# Designing a minibinder for an Avibacterium phage tail assembly protein

The surface this binder covers, on a phage tail assembly protein from Avibacterium, is built from helices and neighbouring loops that mix nonpolar, polar and charged side chains.

Target sequence, possibly one domain of the protein: MSKQTEQPSNRIKLSRPITLGSGDLLEEVTVRRVTAGDHRKAAARCKNDPVATEYAVMAMVSGLQQEDFDALDWEDVQLIRGFLFDSAS

Starting binder, 70 residues: SEAERQIRNIYDYYKRQLRPFMSPEEFDRAFARAQREAAEEAGGGSAQDYVDLLMEKMFFLHIRMFAAAQ

Predicted structure:
């Protein structure tokens, strides 16, 4: 019997699964810790726009291509963001 | 200038994000400290080097405040 009622805090079950560019179905995301290098790459790509940079960082730490991350439901993006930046509010 | 616009955007964004963790006065002190540290670390570098460092400091300040609240 598979028991899926308990997950690590860094795993987020998507409220709306998405189909990746590969054709695979994505039902959950594992979010790794962000590094200074992640931020620097994202910030350079986004020309220090803080909103765009955080979105790029979220895609990177979720292991998703930007195109696939951009397909996530808004509520799922907010869950990922909350894990990294906004969950303390 | 472009650097000034970026700095204003960074300030406005992180003031909103850090509101649950600090008063406006505490935020202004933290932001000023980040500016001083970025300027020191950029040294004779470009204005873009300064803005890059400032953004990085504010990004990780937000993460640190989140972690401390857990």
């Amino acid at each position: 019997m598979s028991k899926q009622t308990e997950q690590p805090s860094n795993r987020i079950k998507l409220s709306r699964p998405i189909t990746l560019g590969s054709g695979d179905l994505l039902e959950e995301v594992t979010v790794r810790r962000v590094t200074a290098g992640d931020h620097r790459k994202a910030a350079a790509r986004c020309k220090n726009d803080p909103v765009a940079t955080e979105y790029a960082v979220m895609a990177m730490v979720s292991g998703l291509q930007q195109e696939d991350f951009d397909a996530l439901d808004w509520e799922d993006v907010q869950l990922i963001r909350g894990f990294l930046f906004d969950s303390a509010s | 200038s472009e650097a000034e616009r970026q700095i204003r955007n960074i300030y406005d964004y992180y003031k909103r994000q850090l509101r649950p963790f600090m008063s406006p006065e505490e935020f202004d002190r933290a932001f000023a400290r980040a500016q001083r540290e970025a300027a020191e670390e950029a040294g004779g570098g470009s204005a873009q080097d300064y803005v890059d460092l400032l953004m990085e400091k504010m990004f990780f300040l937000h993460i640190r405040m989140f972690a401390a609240a857990q």

Structures and outcomes alike are computed, not measured: binding changes reflect how a model scores each predicted interface. Every round makes swaps in the working design, the best binder so far.

## Round 1

Problem: What follows from lysine in place of Gln17 in helix 1, with tyrosine in place of Glu56 and serine in place of Ala69 in helix 3?

Solution: Predicted affinity decreases sharply. Gln17 originally hydrogen-bonds to target Arg81, Glu56 forms a salt bridge with target Arg40, and Ala69 has no stable partner. The variant cannot be placed reliably. Lysine may repel Arg81, but no swap is isolated.

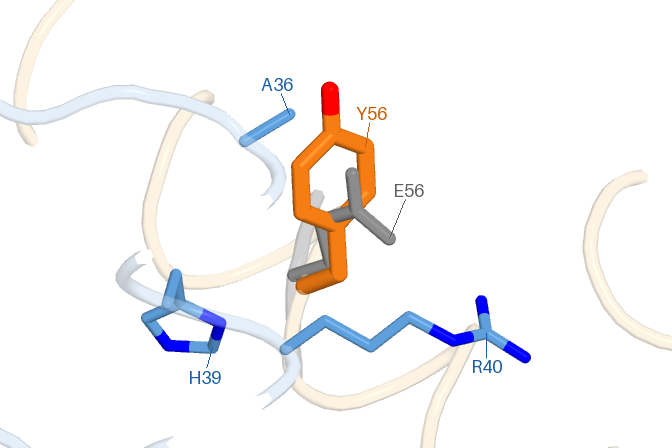
Tyrosine (orange) in place of Glu56 (gray), with target Ala36, His39 and Arg40 (blue). Dashes in these pictures mark polar contacts in a single prediction; the text goes by what most predictions agree on, which may be fewer bonds.

## Round 2

Problem: What does tyrosine in place of His62, in helix 3, do?

Solution: Computed binding stays about level. Both rings rest against target Phe85, and tyrosine adds a hydrogen bond to target Arg81 without evident benefit. Histidine stays.

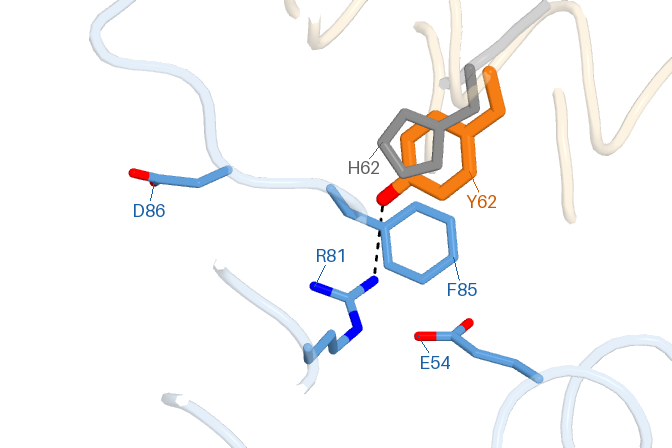
Tyrosine in place of His62, with target Glu54, Arg81, Phe85 and Asp86.

## Round 3

Problem: How does methionine in place of Ala69, at the end of helix 3, fare?

Solution: Predicted affinity is essentially unchanged, probably because neither side chain touches the target consistently. Alanine stays.

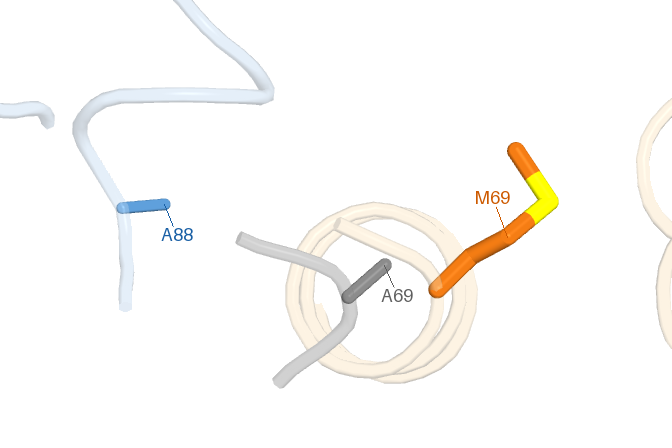
Methionine in place of Ala69, with target Ala88.

## Round 4

Problem: What about valine in place of Tyr13 and arginine in place of Tyr14 in helix 1, plus tyrosine in place of Gln48 in helix 3?

Solution: The variant is predicted to bind far worse. Tyr13 lies against target Pro50 and Val51 and hydrogen-bonds to target Glu54, while Tyr14 and Gln48 only graze the target. After the swaps, the binding arrangement is uncertain. Losing Tyr13 is a plausible but unproven cause.

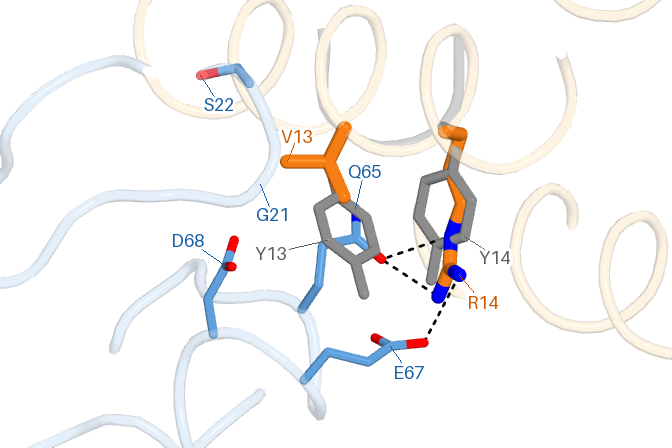
Valine in place of Tyr13 and arginine in place of Tyr14, the old binder overlaid on the new pose, with target Gln65, Glu67 and Asp68.

## Round 5

Problem: What happens with tryptophan in place of Gln6, in helix 1?

Solution: Computed binding goes down. Glutamine hydrogen-bonds to the backbone of target Lys47. The bulky indole may be unable to copy this, though the variant yields no trustworthy structure.

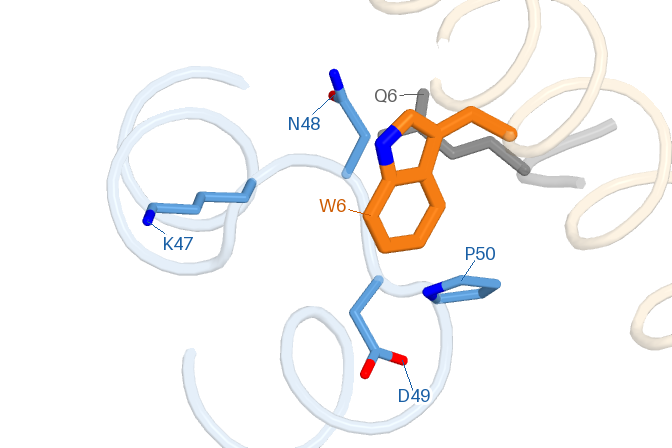
Tryptophan in place of Gln6, with target Lys47, Asn48, Asp49 and Pro50.

## Round 6

Problem: What does arginine in place of Tyr13 do alone?

Solution: This is expected to be a much weaker binder, and its position on the target is unresolved. Arginine could in principle pair with target Glu54, so the result suggests that tyrosine's ring against target Pro50 and Val51 matters.

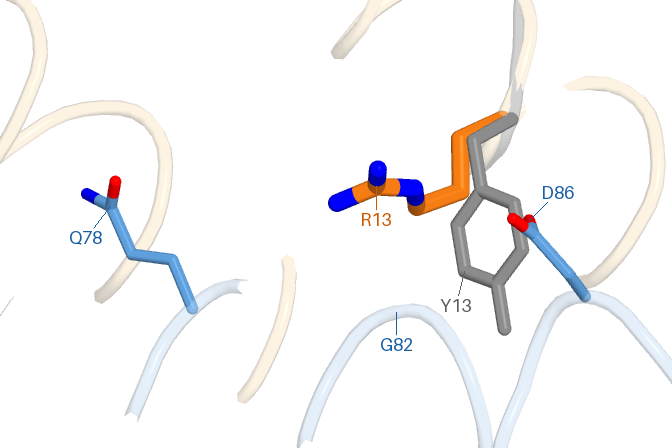
Arginine in place of Tyr13, the old binder overlaid on the new pose, with target Gln78, Gly82 and Asp86.

## Round 7

Problem: How does lysine in place of Ile63, in helix 3, fare?

Solution: Predicted affinity increases greatly. Isoleucine leans on target Phe85. Lysine keeps that contact, reaches target Val34 and Ser89, and hydrogen-bonds to the target's Leu84 backbone and Ser87 backbone and side chain. Its long hydrocarbon stem and amino tip apparently suit a nonpolar patch with a polar rim. Although binder Phe59 loses touch with target Val57, this becomes the working design.

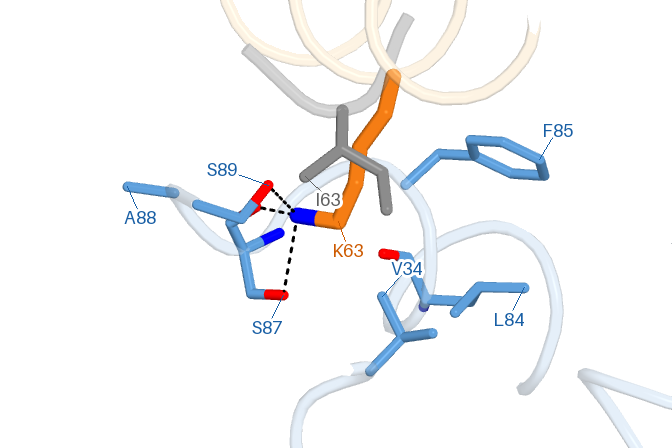
Lysine in place of Ile63, with target Val34, Leu84, Phe85, Ser87 and Ser89.

## Round 8

Problem: What follows from tyrosine in place of Ile10 in helix 1, with glycine in place of Met55 and leucine in place of His62 in helix 3?

Solution: The variant is predicted to bind better. Where isoleucine only brushes target Asn48 and Pro50, Tyr10 presses on both and hydrogen-bonds to Asn48. Binder Gln6 and Asn9 also gain packing there. Glycine gives up methionine's broad contact with target His39, Ala43, Asn48, Pro50 and Thr53, while Leu62 still meets target Phe85. Removing methionine may make room for tyrosine, but the credit cannot be divided. All three swaps carry forward.

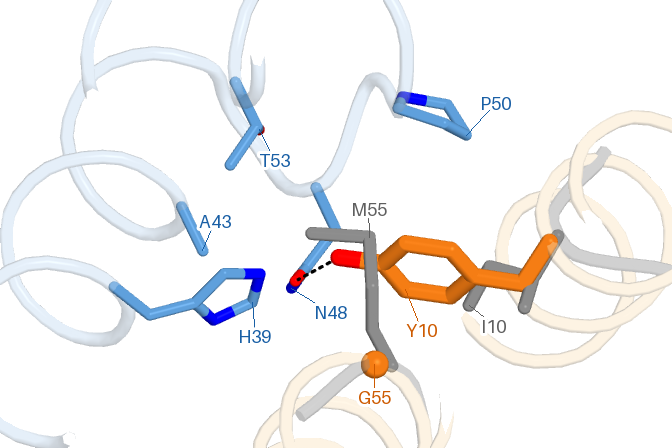
Glycine in place of Met55 and tyrosine in place of Ile10, with target His39, Ala43, Asn48, Pro50 and Thr53.

## Round 9

Problem: In helix 3, what about asparagine in place of Asp52, methionine in place of Phe59 and tyrosine in place of Leu62?

Solution: The combination is inferior by the score. Position 52 trades a hydrogen bond with target Asn48 for contact with target Arg40. Met59 retains target His39 and Phe85 but loses Val34 and Leu84. Tyr62 hydrogen-bonds to target Arg81, while binder Gln17 stops doing so. Any of these losses could contribute.

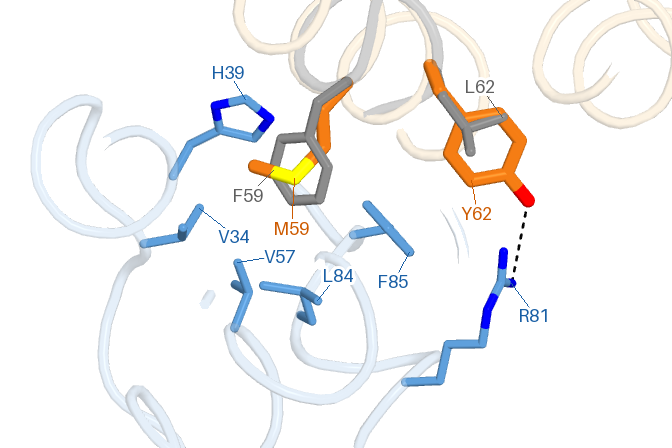
Methionine in place of Phe59 and tyrosine in place of Leu62, with target Val34, His39, Arg81, Leu84 and Phe85.

## Round 10

Problem: What does glutamine in place of Glu56 do?

Solution: Computed binding holds about steady. The salt bridge to target Arg40 gives way to packing and a backbone hydrogen bond at target Ala36, which may compensate. Glutamate stays.

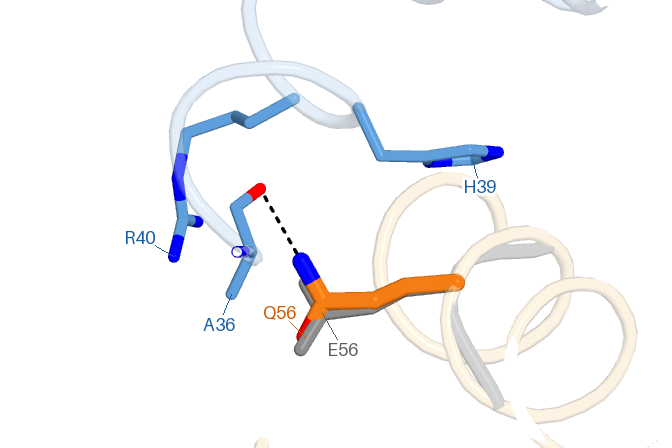
Glutamine in place of Glu56, with target Ala36, His39 and Arg40.

## Round 11

Problem: What happens with tryptophan in place of Phe60, in helix 3?

Solution: Predicted affinity decreases steeply. Both rings sit against target Val34 and Ala36, and tryptophan also reaches target Thr35. The contacts do not explain the drop, though the larger ring may fit awkwardly.

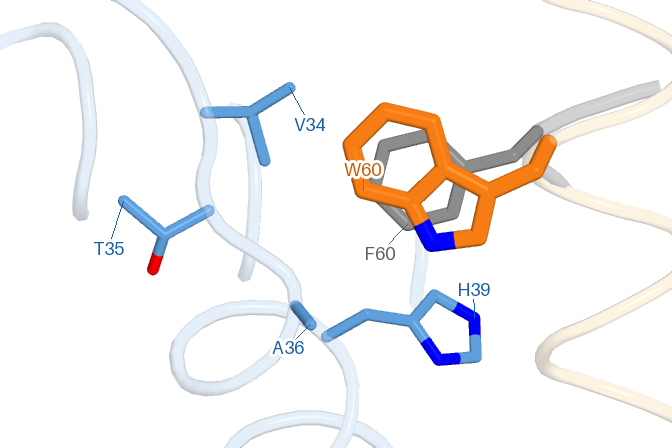
Tryptophan in place of Phe60, with target Val34, Thr35 and Ala36.

## Round 12

Problem: How does threonine in place of Glu56 fare?

Solution: The two designs are comparable by the score. Threonine nestles against target Ala36, His39 and Arg40 and hydrogen-bonds to that histidine, while binder Leu53 also meets Arg40. These contacts may offset the lost salt bridge. Glutamate again stays.

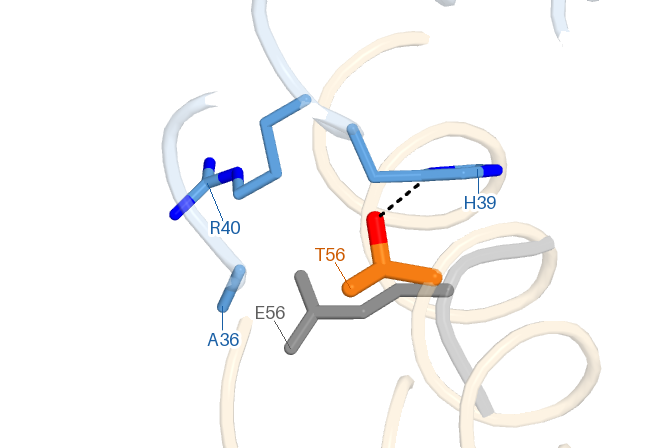
Threonine in place of Glu56, with target Ala36, His39 and Arg40.

## Round 13

Problem: What about histidine in place of Tyr13, tyrosine in place of Gly55 and methionine in place of Leu62?

Solution: Computed binding goes down sharply, and no dependable complex emerges. Histidine may not span target Pro50, Val51 and Glu54 as tyrosine does, and Tyr55 may crowd binder Tyr10. Neither effect can be separated from changing Leu62, beside target Phe85.

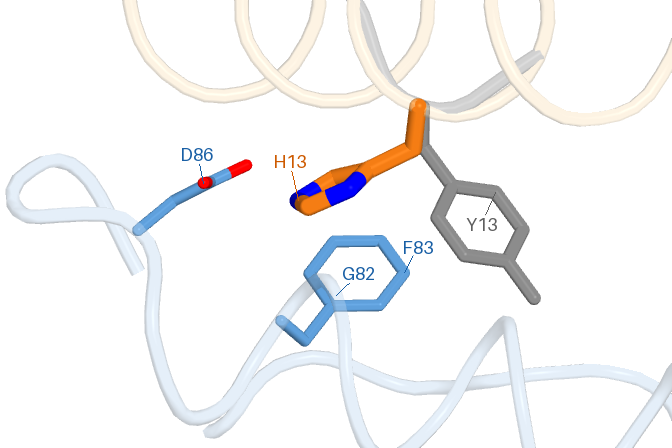
Histidine in place of Tyr13, the old binder overlaid on the new pose, with target Gly82, Phe83 and Asp86.

## Round 14

Problem: What does lysine in place of Phe59 do?

Solution: The variant is expected to be a far weaker binder. Phenylalanine fits among target Val34, His39, Leu84 and Phe85, whereas lysine leaves the binder's placement in doubt. Burying a charge in this largely nonpolar patch is probably costly.

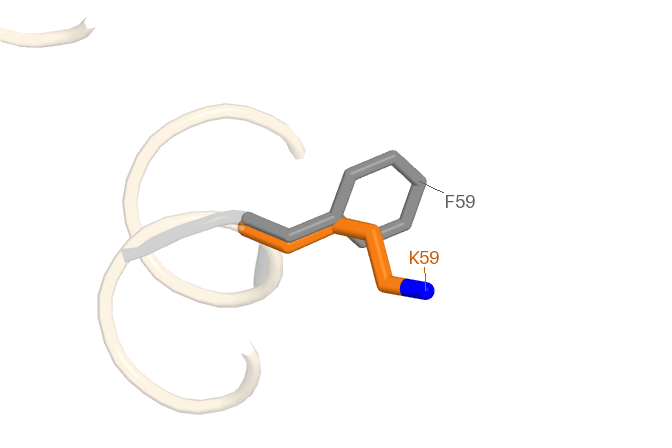
Lysine in place of Phe59, the old binder overlaid on the new pose, with no target residue within drawing range.

## Round 15

Problem: What follows from leucine in place of Tyr10, glutamine in place of Tyr14 and tyrosine in place of the terminal Gln70?

Solution: The result is far inferior by the score. Leu10 only skims target Asn48 and Pro50, Gln14 loses a faint contact with target His39, and Tyr70 gives up glutamine's hydrogen bond and packing with target Asp86. Binder Asn9 also leaves Pro50. New hydrogen bonds from binder Gln6 and Lys63 apparently cannot offset the combined losses.

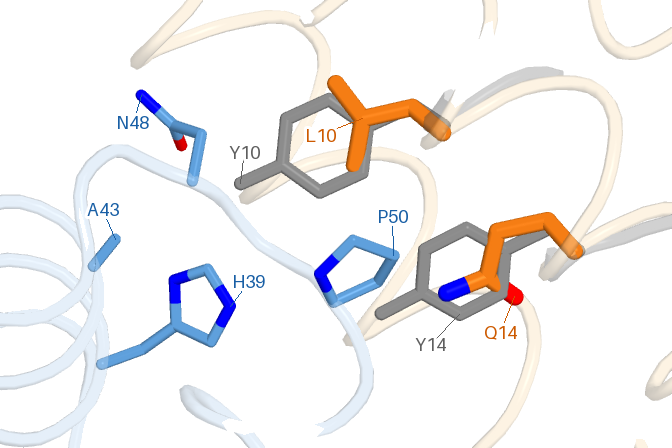
Leucine in place of Tyr10 and glutamine in place of Tyr14, with target His39, Ala43, Asn48 and Pro50.

## Round 16

Problem: How does aspartate in place of Phe66, in helix 3, fare?

Solution: It is predicted to bind worse. Both residues touch target Phe85, but aspartate brings a negative charge close to target Asp86, so repulsion is a likely cause.

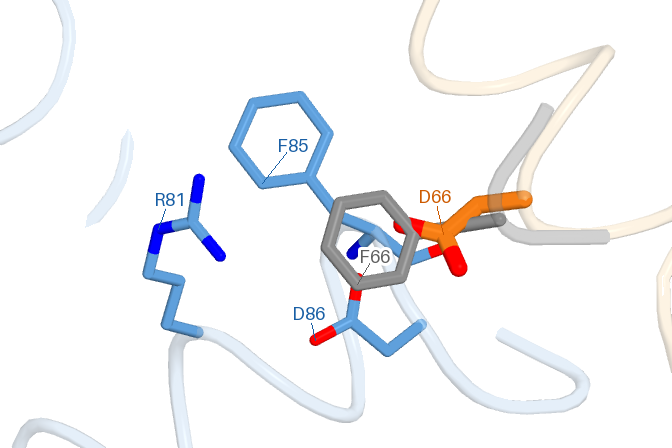
Aspartate in place of Phe66, with target Arg81, Phe85 and Asp86.

## Round 17

Problem: What happens with methionine in place of Gln17, aspartate in place of Glu56 and alanine in place of Phe66?

Solution: Predicted affinity decreases greatly. Met17 loses the hydrogen bond to target Arg81, and Ala66 offers target Phe85 a much smaller side chain. Binder Asn9 and Val51 also part from target Pro50 and Asn48, respectively. Asp56 keeps the salt bridge to target Arg40 and hydrogen-bonds to target His39, so the other swaps seem likelier causes, though none is isolated.

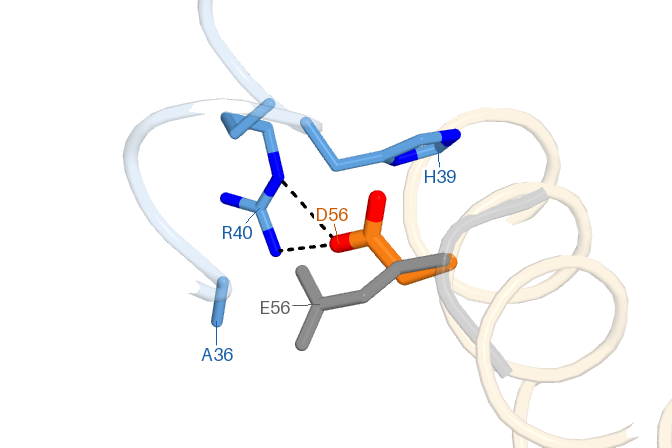
Aspartate in place of Glu56, with target Ala36, His39 and Arg40.

## What this target wants

The best design comes from round 8 and is predicted to bind far better than the start. It carries tyrosine in place of Ile10, glycine in place of Met55, leucine in place of His62 and lysine in place of Ile63.

Final sequence: SEAERQIRNYYDYYKRQLRPFMSPEEFDRAFARAQREAAEEAGGGSAQDYVDLLGEKMFFLLKRMFAAAQ

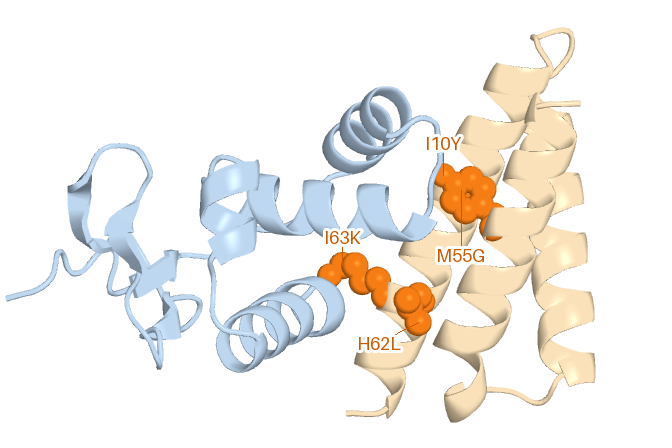
The final complex, with the target pale blue, the binder pale orange and side chains that differ from the start as orange spheres.

On helix 3, the predictions favor phenylalanines at 59 and 60 against the patch around target Val34, and lysine at 63 reaching target Leu84 and Ser87. Binder Leu62 and Phe66 cover target Phe85. Position 56 is more tolerant, accepting glutamate, glutamine or threonine.

On helix 1, they favor tyrosine at 13 against target Pro50, Val51 and Glu54, and glutamine at 6 beside the backbone of target Lys47. Tyrosine at 10, alongside glycine at 55, and glutamine at 17 have support only from combined swaps.

The predictions argue against arginine at 13, lysine at 59, tryptophan at 6 or 60, and a negative charge at 66 beside target Asp86.